# Antibody Fv variants against a DUF1659 domain-containing protein

The target is a DUF1659 domain-containing protein from Lactobacillaceae.

Target sequence: MAVKAEWKKTGIYLEHDLGDGKIRRRTFNGVNADATAEKIATFADIIGKLTGENVLGIKVTRTEEVSSISE

Starting Fv, with VH and VL each numbered sequentially: VH: QVQLVQSGAEVKKPGSSVKVSCKASGYTFSSYLIEWVRQAPGQGLEWMGIIYPYINVADYNQRFKGRVTITADESTSTAYMELSSLRSEDTAVYYCARNRSLSLLIPALWGQGTLVTVSS VL: DIVMTQTPLSLSVTPGQPASISCRSSQSLLRSDGKTYLHWYLQKPGQSPQLLIYEVSNRASGVPDRFSGSGSGTDFTLKISRVEAEDVGVYYCMQDYRYPFTFGQGTKLEIK

Backbone model:
């Protein structure tokens, strides 16, 4: 039995330091399937610069559909 | 040659939508950002938003949020700006621009502009 | 939003004479990295805007050295030491310190 995994979506979650132990979370959906960790880190740095809020963490979610191929 | 070439002028009725294209050439499209700026006749410049084409994520000036959608198609090296629910005050020249570098995110290389006229 | 206020909104200059344009921001544009996020653009008649000065005082590629920028905090100045016919157009200051990026109202430079 062969199986395949088909990409469905990618999301990015950023956590920003607001100071005094406060955190802001930002979510970005619709990210390209081929977005590399390097590109995502660059994006996070740019968002940190544009908002003035340092990025503490970057999380990436990937959703795939797994199915069986009978042969 | 590094170039941004925009779609042609459009005349639209109030309440409709317009989609302006911005085709990039002469550089690696995924290595830079595209920004959109508009200019009403005889008026100043207004920043609308930015897209990160390599991951197809956009951010917007809040005054346009809900009416503007900025997208990119890496396979054709083209960015798009769509503005909906058009009003007469949306009559303007719409520019796309590429940033100078990832350390300097301001508009630096500009397209030729696209005149959008909204009239009844 | 950070408000950028330019003065004057219009000026008419005899060729060869100096010109000075002021820009004031509603808050400091100096970030903790030591950079000041203030830039100048020129839009010549019938053209797209072009980057003239970035980060207060750095001339963009191909910009003549008769253009200079100065200032700090909230008060900035663009100077042209000797105005030439090709300098006509509208000058804008611009900040990228914080979303949304904003421009001044513009200063129209004319030759008299």
């Amino acid at each position: 039995m062969a199986v395949k995994a088909e990409w469905k979506k990618t999301g990015i979650y950023l956590e920003h330091d607001l100071g005094d132990g406060k955190i802001r979370r930002r979510t970005f959906n619709g990210v390209n399937a081929d977005a590399t960790a390097e590109k995502i880190a660059t994006f996070a740095d740019i968002i940190g610069k544009l908002t003035g809020e340092n990025v503490l963490g970057i999380k990436v979610t990937r959703t795939e559909e797994v199915s069986s191929i009978s042969e | 040659q590094v170039q941004l070439v925009q779609s042609g002028a459009e005349v639209k009725k109030p309440g409709s939508s317009v989609k302006v294209s911005c085709k990039a050439s002469g550089y690696t499209f995924s290595s830079y950002l595209i920004e959109w700026v508009r200019q009403a006749p005889g008026q100043g410049l207004e920043w609308m938003g930015i897209i990160y084409p390599y991951i197809n994520v956009a951010d917007y000036n809040q005054r346009f949020k809900g009416r503007v959608t900025i997208t990119a198609d890496e396979s054709t090296s083209t960015a798009y700006m769509e503005l909906s629910s058009l009003r007469s005050e949306d009559t303007a020249v719409y520019y796309c621009a590429r940033n100078r570098s990832l350390s300097l995110l301001i508009p630096a290389l500009w397209g030729q502009g696209t005149l959008v006229t909204v009239s009844s | 939003d950070i408000v950028m206020t330019q003065t004057p909104l219009s000026l008419s200059v005899t060729p060869g004479q100096p010109a000075s344009i002021s820009c004031r921001s509603s808050q400091s544009l100096l970030r903790s990295d030591g950079k000041t996020y203030l830039h100048w653009y020129l839009q010549k008649p019938g053209q797209s805007p072009q980057l003239l000065i970035y980060e207060v005082s750095n001339r963009a590629s191909g910009v003549p050295d008769r253009f200079s920028g100065s200032g700090s905090g909230t008060d900035f100045t663009l100077k042209i030491s000797r105005v030439e016919a090709e300098d006509v157009g509208v000058y804008y200051c611009m900040q990228d310190y914080r979303y949304p990026f904003t421009f001044g109202q513009g200063t129209k430079l004319e030759i008299k």

All structures and outcomes here are computed rather than measured, and real binding may differ.

## Step 1. VH V57L/S103W

VH V57L/S103W is predicted to bind more weakly than the start, which remains the working design. V57 in CDR-H2 rests against target F28, V31 and F43, while S103 in CDR-H3 only grazes target K49. Both replacements add bulk and may crowd the interface, but the variant cannot be placed reliably, and their effects are not separable.

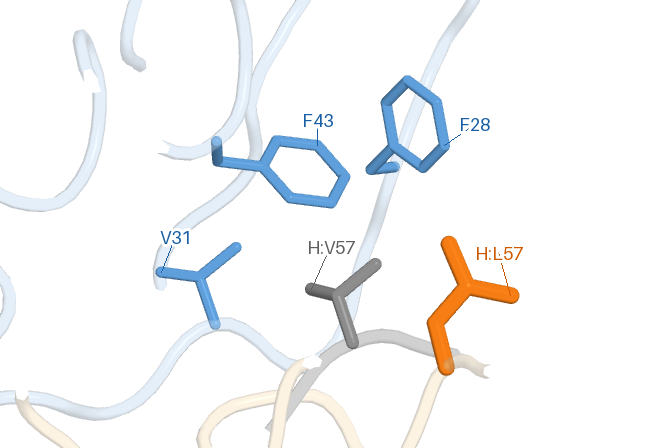
VH V57L, with the old side chain in gray, the new one in orange and target F28, V31 and F43 in blue. Each close-up shows one of several predicted models, with close polar atoms joined by dashes; the discussion ignores those that don't recur across predictions.

## Step 2. VH I55D/S103F

With VH I55D/S103F, predicted affinity decreases, and neither mutation is kept. I55 in CDR-H2 nestles among target V31, A35, K39 and F43 and forms a main-chain hydrogen bond with target N32. No dependable binding geometry emerges for the variant. Burying aspartate in this largely nonpolar pocket is probably costly, although the larger side chain at VH 103 may contribute.

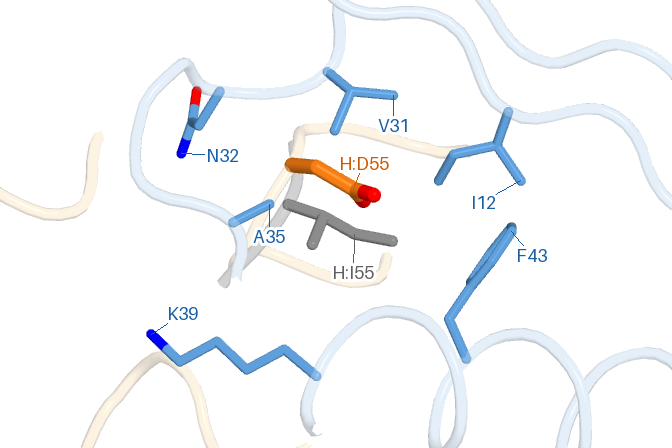
VH I55D, overlaid on the working design's pose, with target I12, V31, N32, A35, K39 and F43.

## Step 3. VH I55N

VH I55N is predicted to impair binding and is set aside. Asparagine is similar in size to isoleucine but offers a polar amide to the pocket around target V31 and F43, and the variant's placement is uncertain. This suggests that even an uncharged polar group substitutes poorly for the packing of isoleucine.

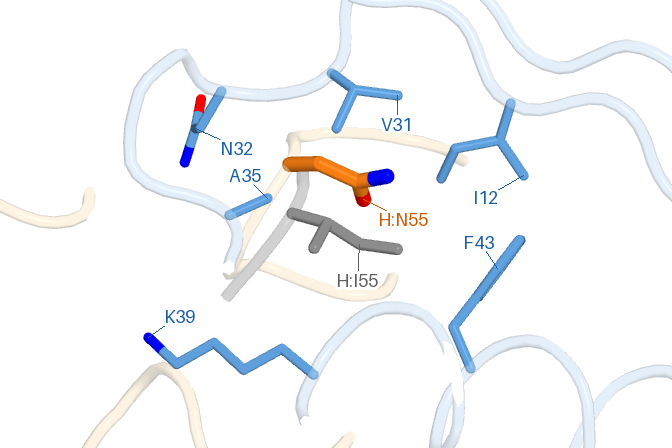
VH I55N, overlaid on the working design's pose, with target I12, V31, N32, A35, K39 and F43.

## Step 4. VH Y54F

VH Y54F leaves predicted affinity about the same, so tyrosine stays. Y54 in CDR-H2 leans on target K39, whereas phenylalanine meets T42 and F43 farther along the target helix. Neither the hydroxyl nor the shift in ring contacts appears to offer a net advantage.

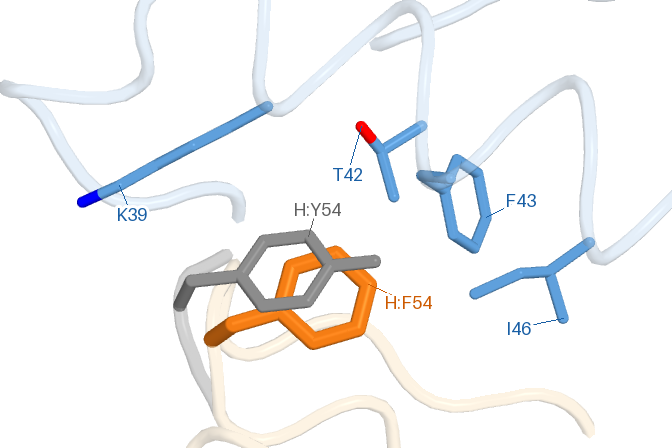
VH Y54F beside target K39, T42, F43 and I46.

## Step 5. VH Y52R/D59R

The CDR-H2 pair VH Y52R/D59R is inferior by the score and is not adopted. Y52 covers F43, I46 and I47 on the target helix, while D59 lightly brushes target F28 and I47. The arginines' contacts cannot be assigned with confidence. Two long, positively charged side chains plausibly suit this hydrophobic surface poorly, though the share of each is unknown.

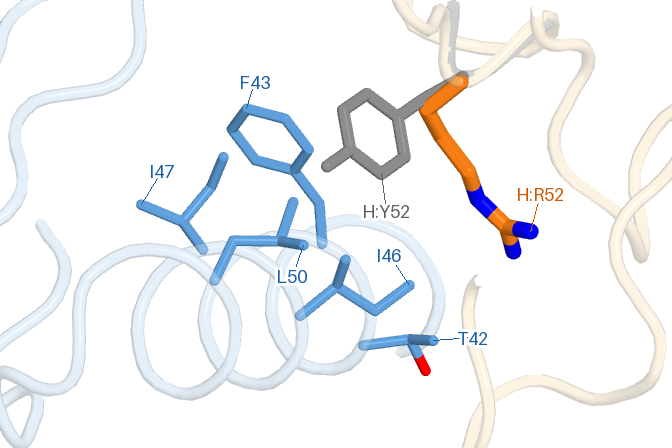
VH Y52R, superimposed on the working design's pose, with target T42, F43, I46, I47 and L50.

## Step 6. VH N56D

For VH N56D, predicted affinity decreases, and asparagine is retained. N56 in CDR-H2 makes only marginal contact with target loop residues G30 and N32, and the variant has no well-defined bound position. Those light contacts do not readily explain the loss. One possibility is that the target backbone here favors a hydrogen-bond donor, which the aspartate side chain lacks.

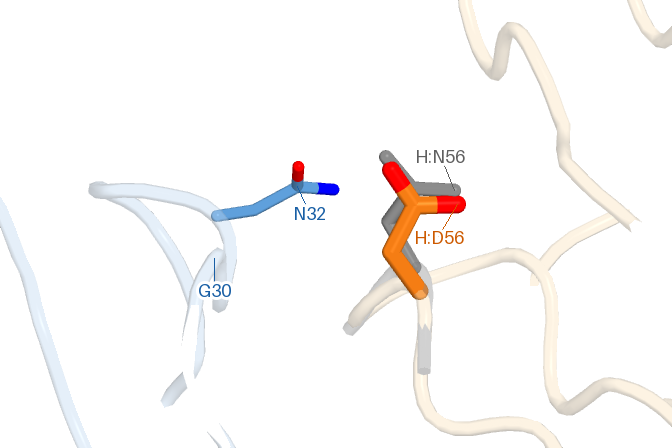
VH N56D, superimposed on the working design's pose, with target G30 and N32.

## Step 7. VH V57A

VH V57A is predicted to bind more tightly and becomes the working design. Valine touches target F28, V31 and F43, whereas alanine keeps only the contact with F43. Because the gain comes with less packing at this position, a reasonable inference is that a smaller side chain lets CDR-H2 settle more comfortably against the target.

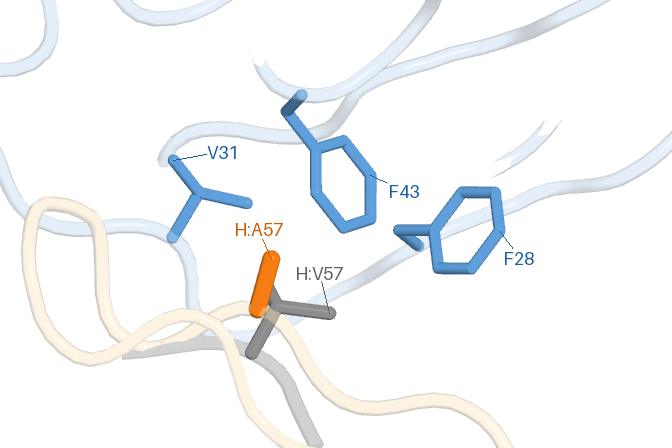
VH V57A beside target F28, V31 and F43.

## Step 8. VH A57L

VH A57L is predicted to bind far more weakly, so alanine stays. A57 fits against target F43, but with leucine the complex is too uncertain to interpret. Alanine ranks above both valine and leucine, which suggests that space here is limited and that fit matters more than added hydrophobic surface.

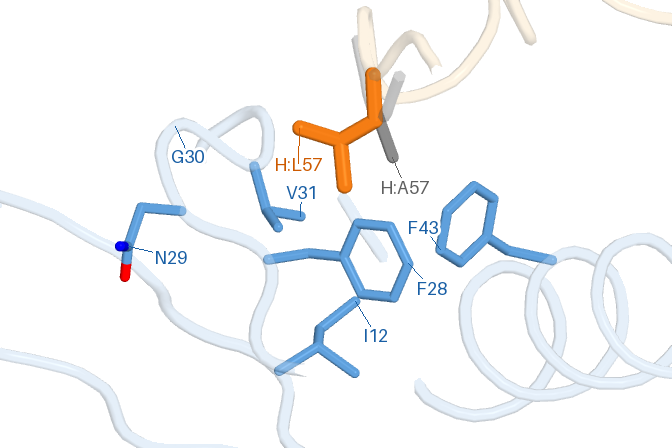
VH A57L with target I12, F28, N29, G30, V31 and F43.

## Step 9. VH Y52W

VH Y52W is about equal by the score and is not carried forward. In the working design Y52 lies against target T42, F43 and I46, and tryptophan covers the same residues. This helical face appears to accept either aromatic side chain, with no evident reward for the larger ring system.

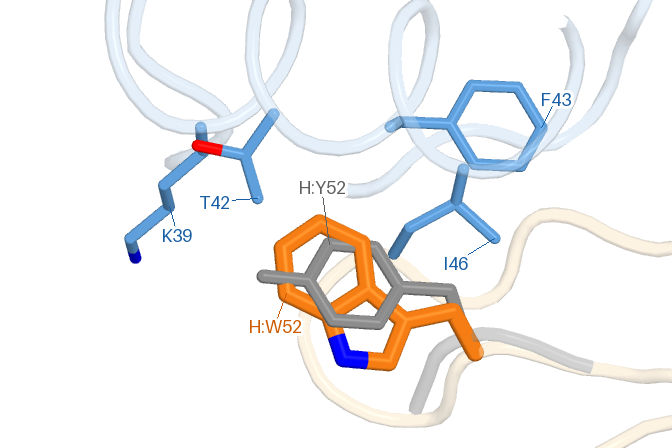
VH Y52W beside target K39, T42, F43 and I46.

## Step 10. VH P53S

VH P53S is predicted to impair binding, and the working design is unchanged. P53 in CDR-H2 scarcely reaches target N32, and the serine variant yields no trustworthy contacts. Direct packing explains little here. Proline restricts the backbone, so it may help hold its neighbors VH Y52 and I55 in position.

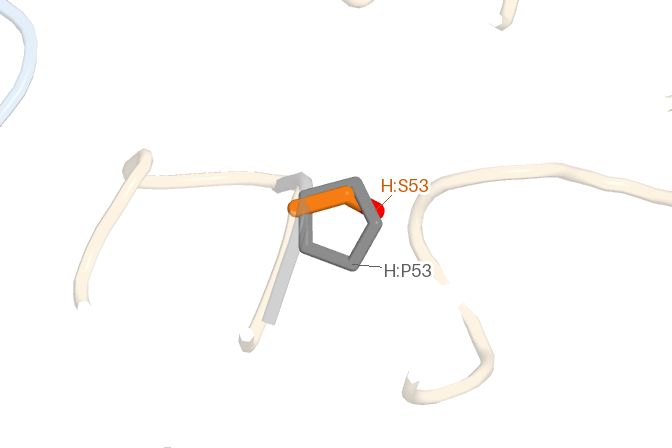
VH P53S, with no target residue close enough to be drawn.

## Step 11. VH Y54A

With VH Y54A, predicted affinity increases, and the mutation joins V57A in the working design. Tyrosine and alanine both contact target K39, so the contacts alone do not account for the gain. Taken with the neutral Y54F result, it suggests that an aromatic ring is unnecessary here and that removing its bulk eases the fit of the loop.

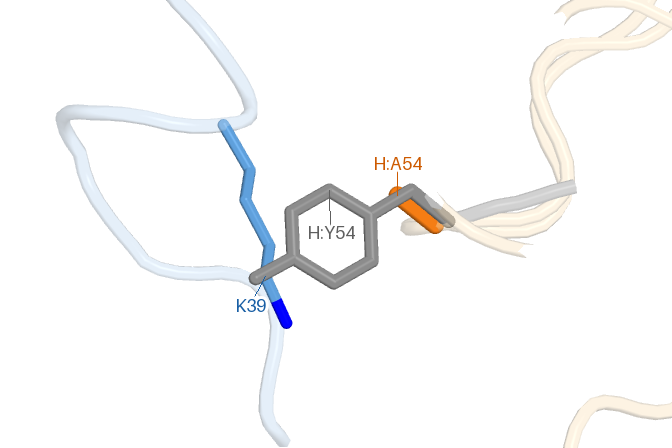
VH Y54A beside target K39.

## Step 12. VH L102F/VL D96N

VH L102F/VL D96N is predicted to improve binding, and both mutations enter the working design. In CDR-H3, L102 contacts target I46 and makes a backbone hydrogen bond to target K49. F102 lacks that bond but spans target T42 and I46. In CDR-L3, residue 96 only skims target L50, before and after. Broader coverage of the helix, removal of a negative charge near the interface, or both may be responsible, since neither mutation is tested alone.

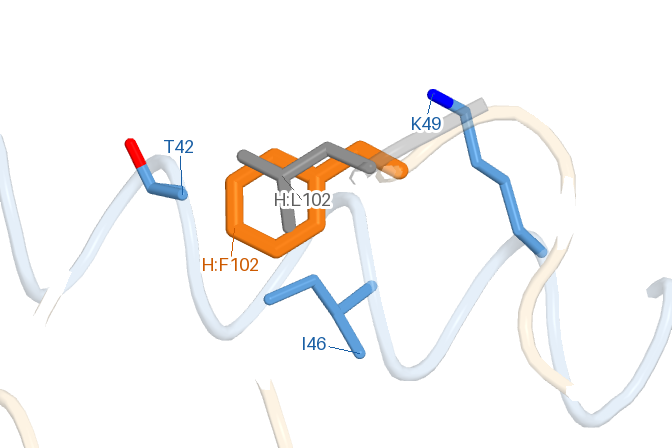
VH L102F beside target T42, I46 and K49.

## Step 13. VL F101V

VL F101V is far inferior by the score and is dropped. F101 in CDR-L3 presses against target L50, while valine makes no consistent contact with the target, probably because it is too short. The variant also brings VL R98 near target R24, where repulsion between the positive charges may add to the penalty.

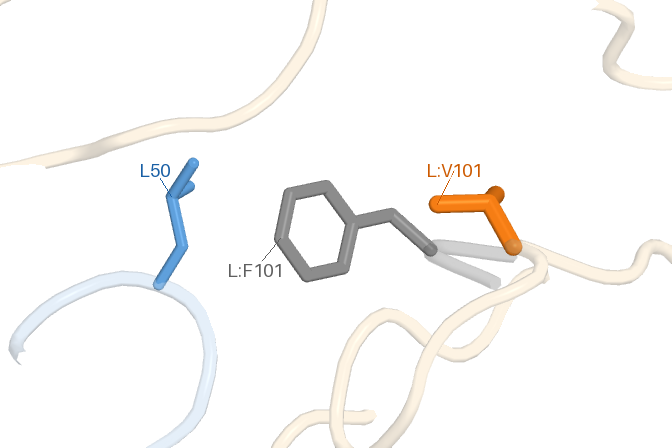
VL F101V with target L50.

## Step 14. VH I55M

VH I55M is predicted to bind far more weakly, and isoleucine is retained. Methionine preserves the contacts with target V31, A35, K39, I40 and F43 and the main-chain bond to N32, and also reaches target I12. Lost contacts therefore do not explain the result. The flexible, unbranched side chain may fit the pocket less well, and VH E74 now approaches target D34, a potentially repulsive pairing.

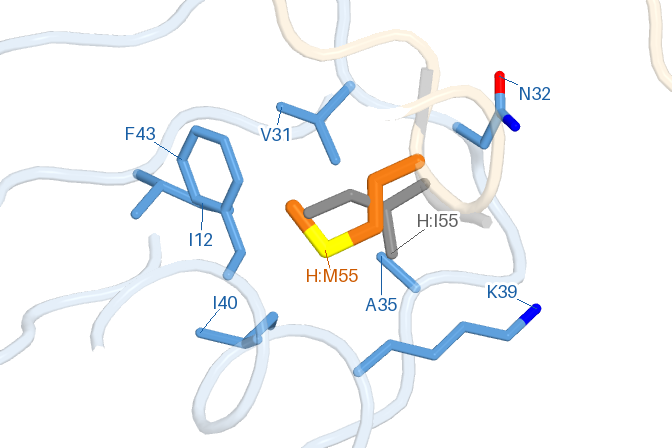
VH I55M among target I12, V31, N32, A35, K39, I40 and F43.

## Step 15. VL F101S

With VL F101S, predicted affinity decreases sharply, and the working design stands. The small, polar serine has no persistent contact to replace that of phenylalanine with target L50. VL Y99 also loses its packing against that leucine, and VL R31 its hydrogen bond to the leucine's backbone. Together with F101V, this suggests that the aromatic ring helps seat VL on the end of the target helix.

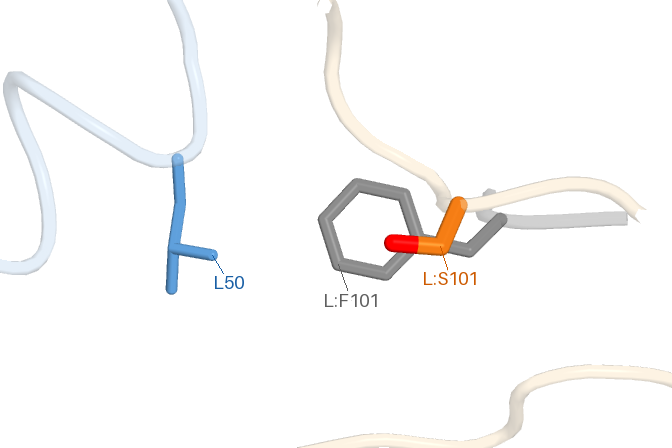
VL F101S with target L50.

## Final design

The highest-ranked design carries VH Y54A/V57A/L102F and VL D96N. It is predicted to bind far more tightly than the start, and its interface is modelled with moderate confidence.

Final sequence: VH: QVQLVQSGAEVKKPGSSVKVSCKASGYTFSSYLIEWVRQAPGQGLEWMGIIYPAINAADYNQRFKGRVTITADESTSTAYMELSSLRSEDTAVYYCARNRSFSLLIPALWGQGTLVTVSS VL: DIVMTQTPLSLSVTPGQPASISCRSSQSLLRSDGKTYLHWYLQKPGQSPQLLIYEVSNRASGVPDRFSGSGSGTDFTLKISRVEAEDVGVYYCMQNYRYPFTFGQGTKLEIK

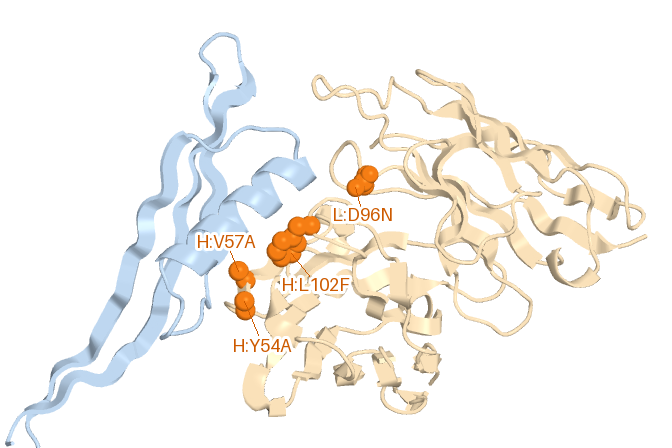
The final complex, with the target in pale blue, the Fv in pale orange and the side chains that differ from the start as orange spheres.

## What the target wants from a binder

The predictions favor hydrophobic coverage of the target helix from K39 to T51, anchored at both ends. At one end, VH 55 is best as isoleucine, filling the pocket of target V31, A35, K39, I40 and F43 while its backbone pairs with target N32. At the other, VL 101 is best as phenylalanine against target L50, which is also surrounded by VH I50, VH L105 and VL Y99. VL R31 adds hydrogen bonds to the backbone of target K49 and L50.

Between these anchors, an aromatic residue at VH 52, either tyrosine or tryptophan, suits target T42, F43 and I46. VH L33 and F102 extend that coverage, although the evidence for F102 comes only in combination with VL N96. Within CDR-H2, the predictions favor small alanines at VH 54 and 57, proline at VH 53, and asparagine at VH 56, which bonds to the backbone of target G30 in the final model.

The changes to avoid, by the same predictions, are polar residues or methionine at VH 55, leucine at VH 57, serine at VH 53, aspartate at VH 56, paired arginines at VH 52 and 59, and small side chains at VL 101.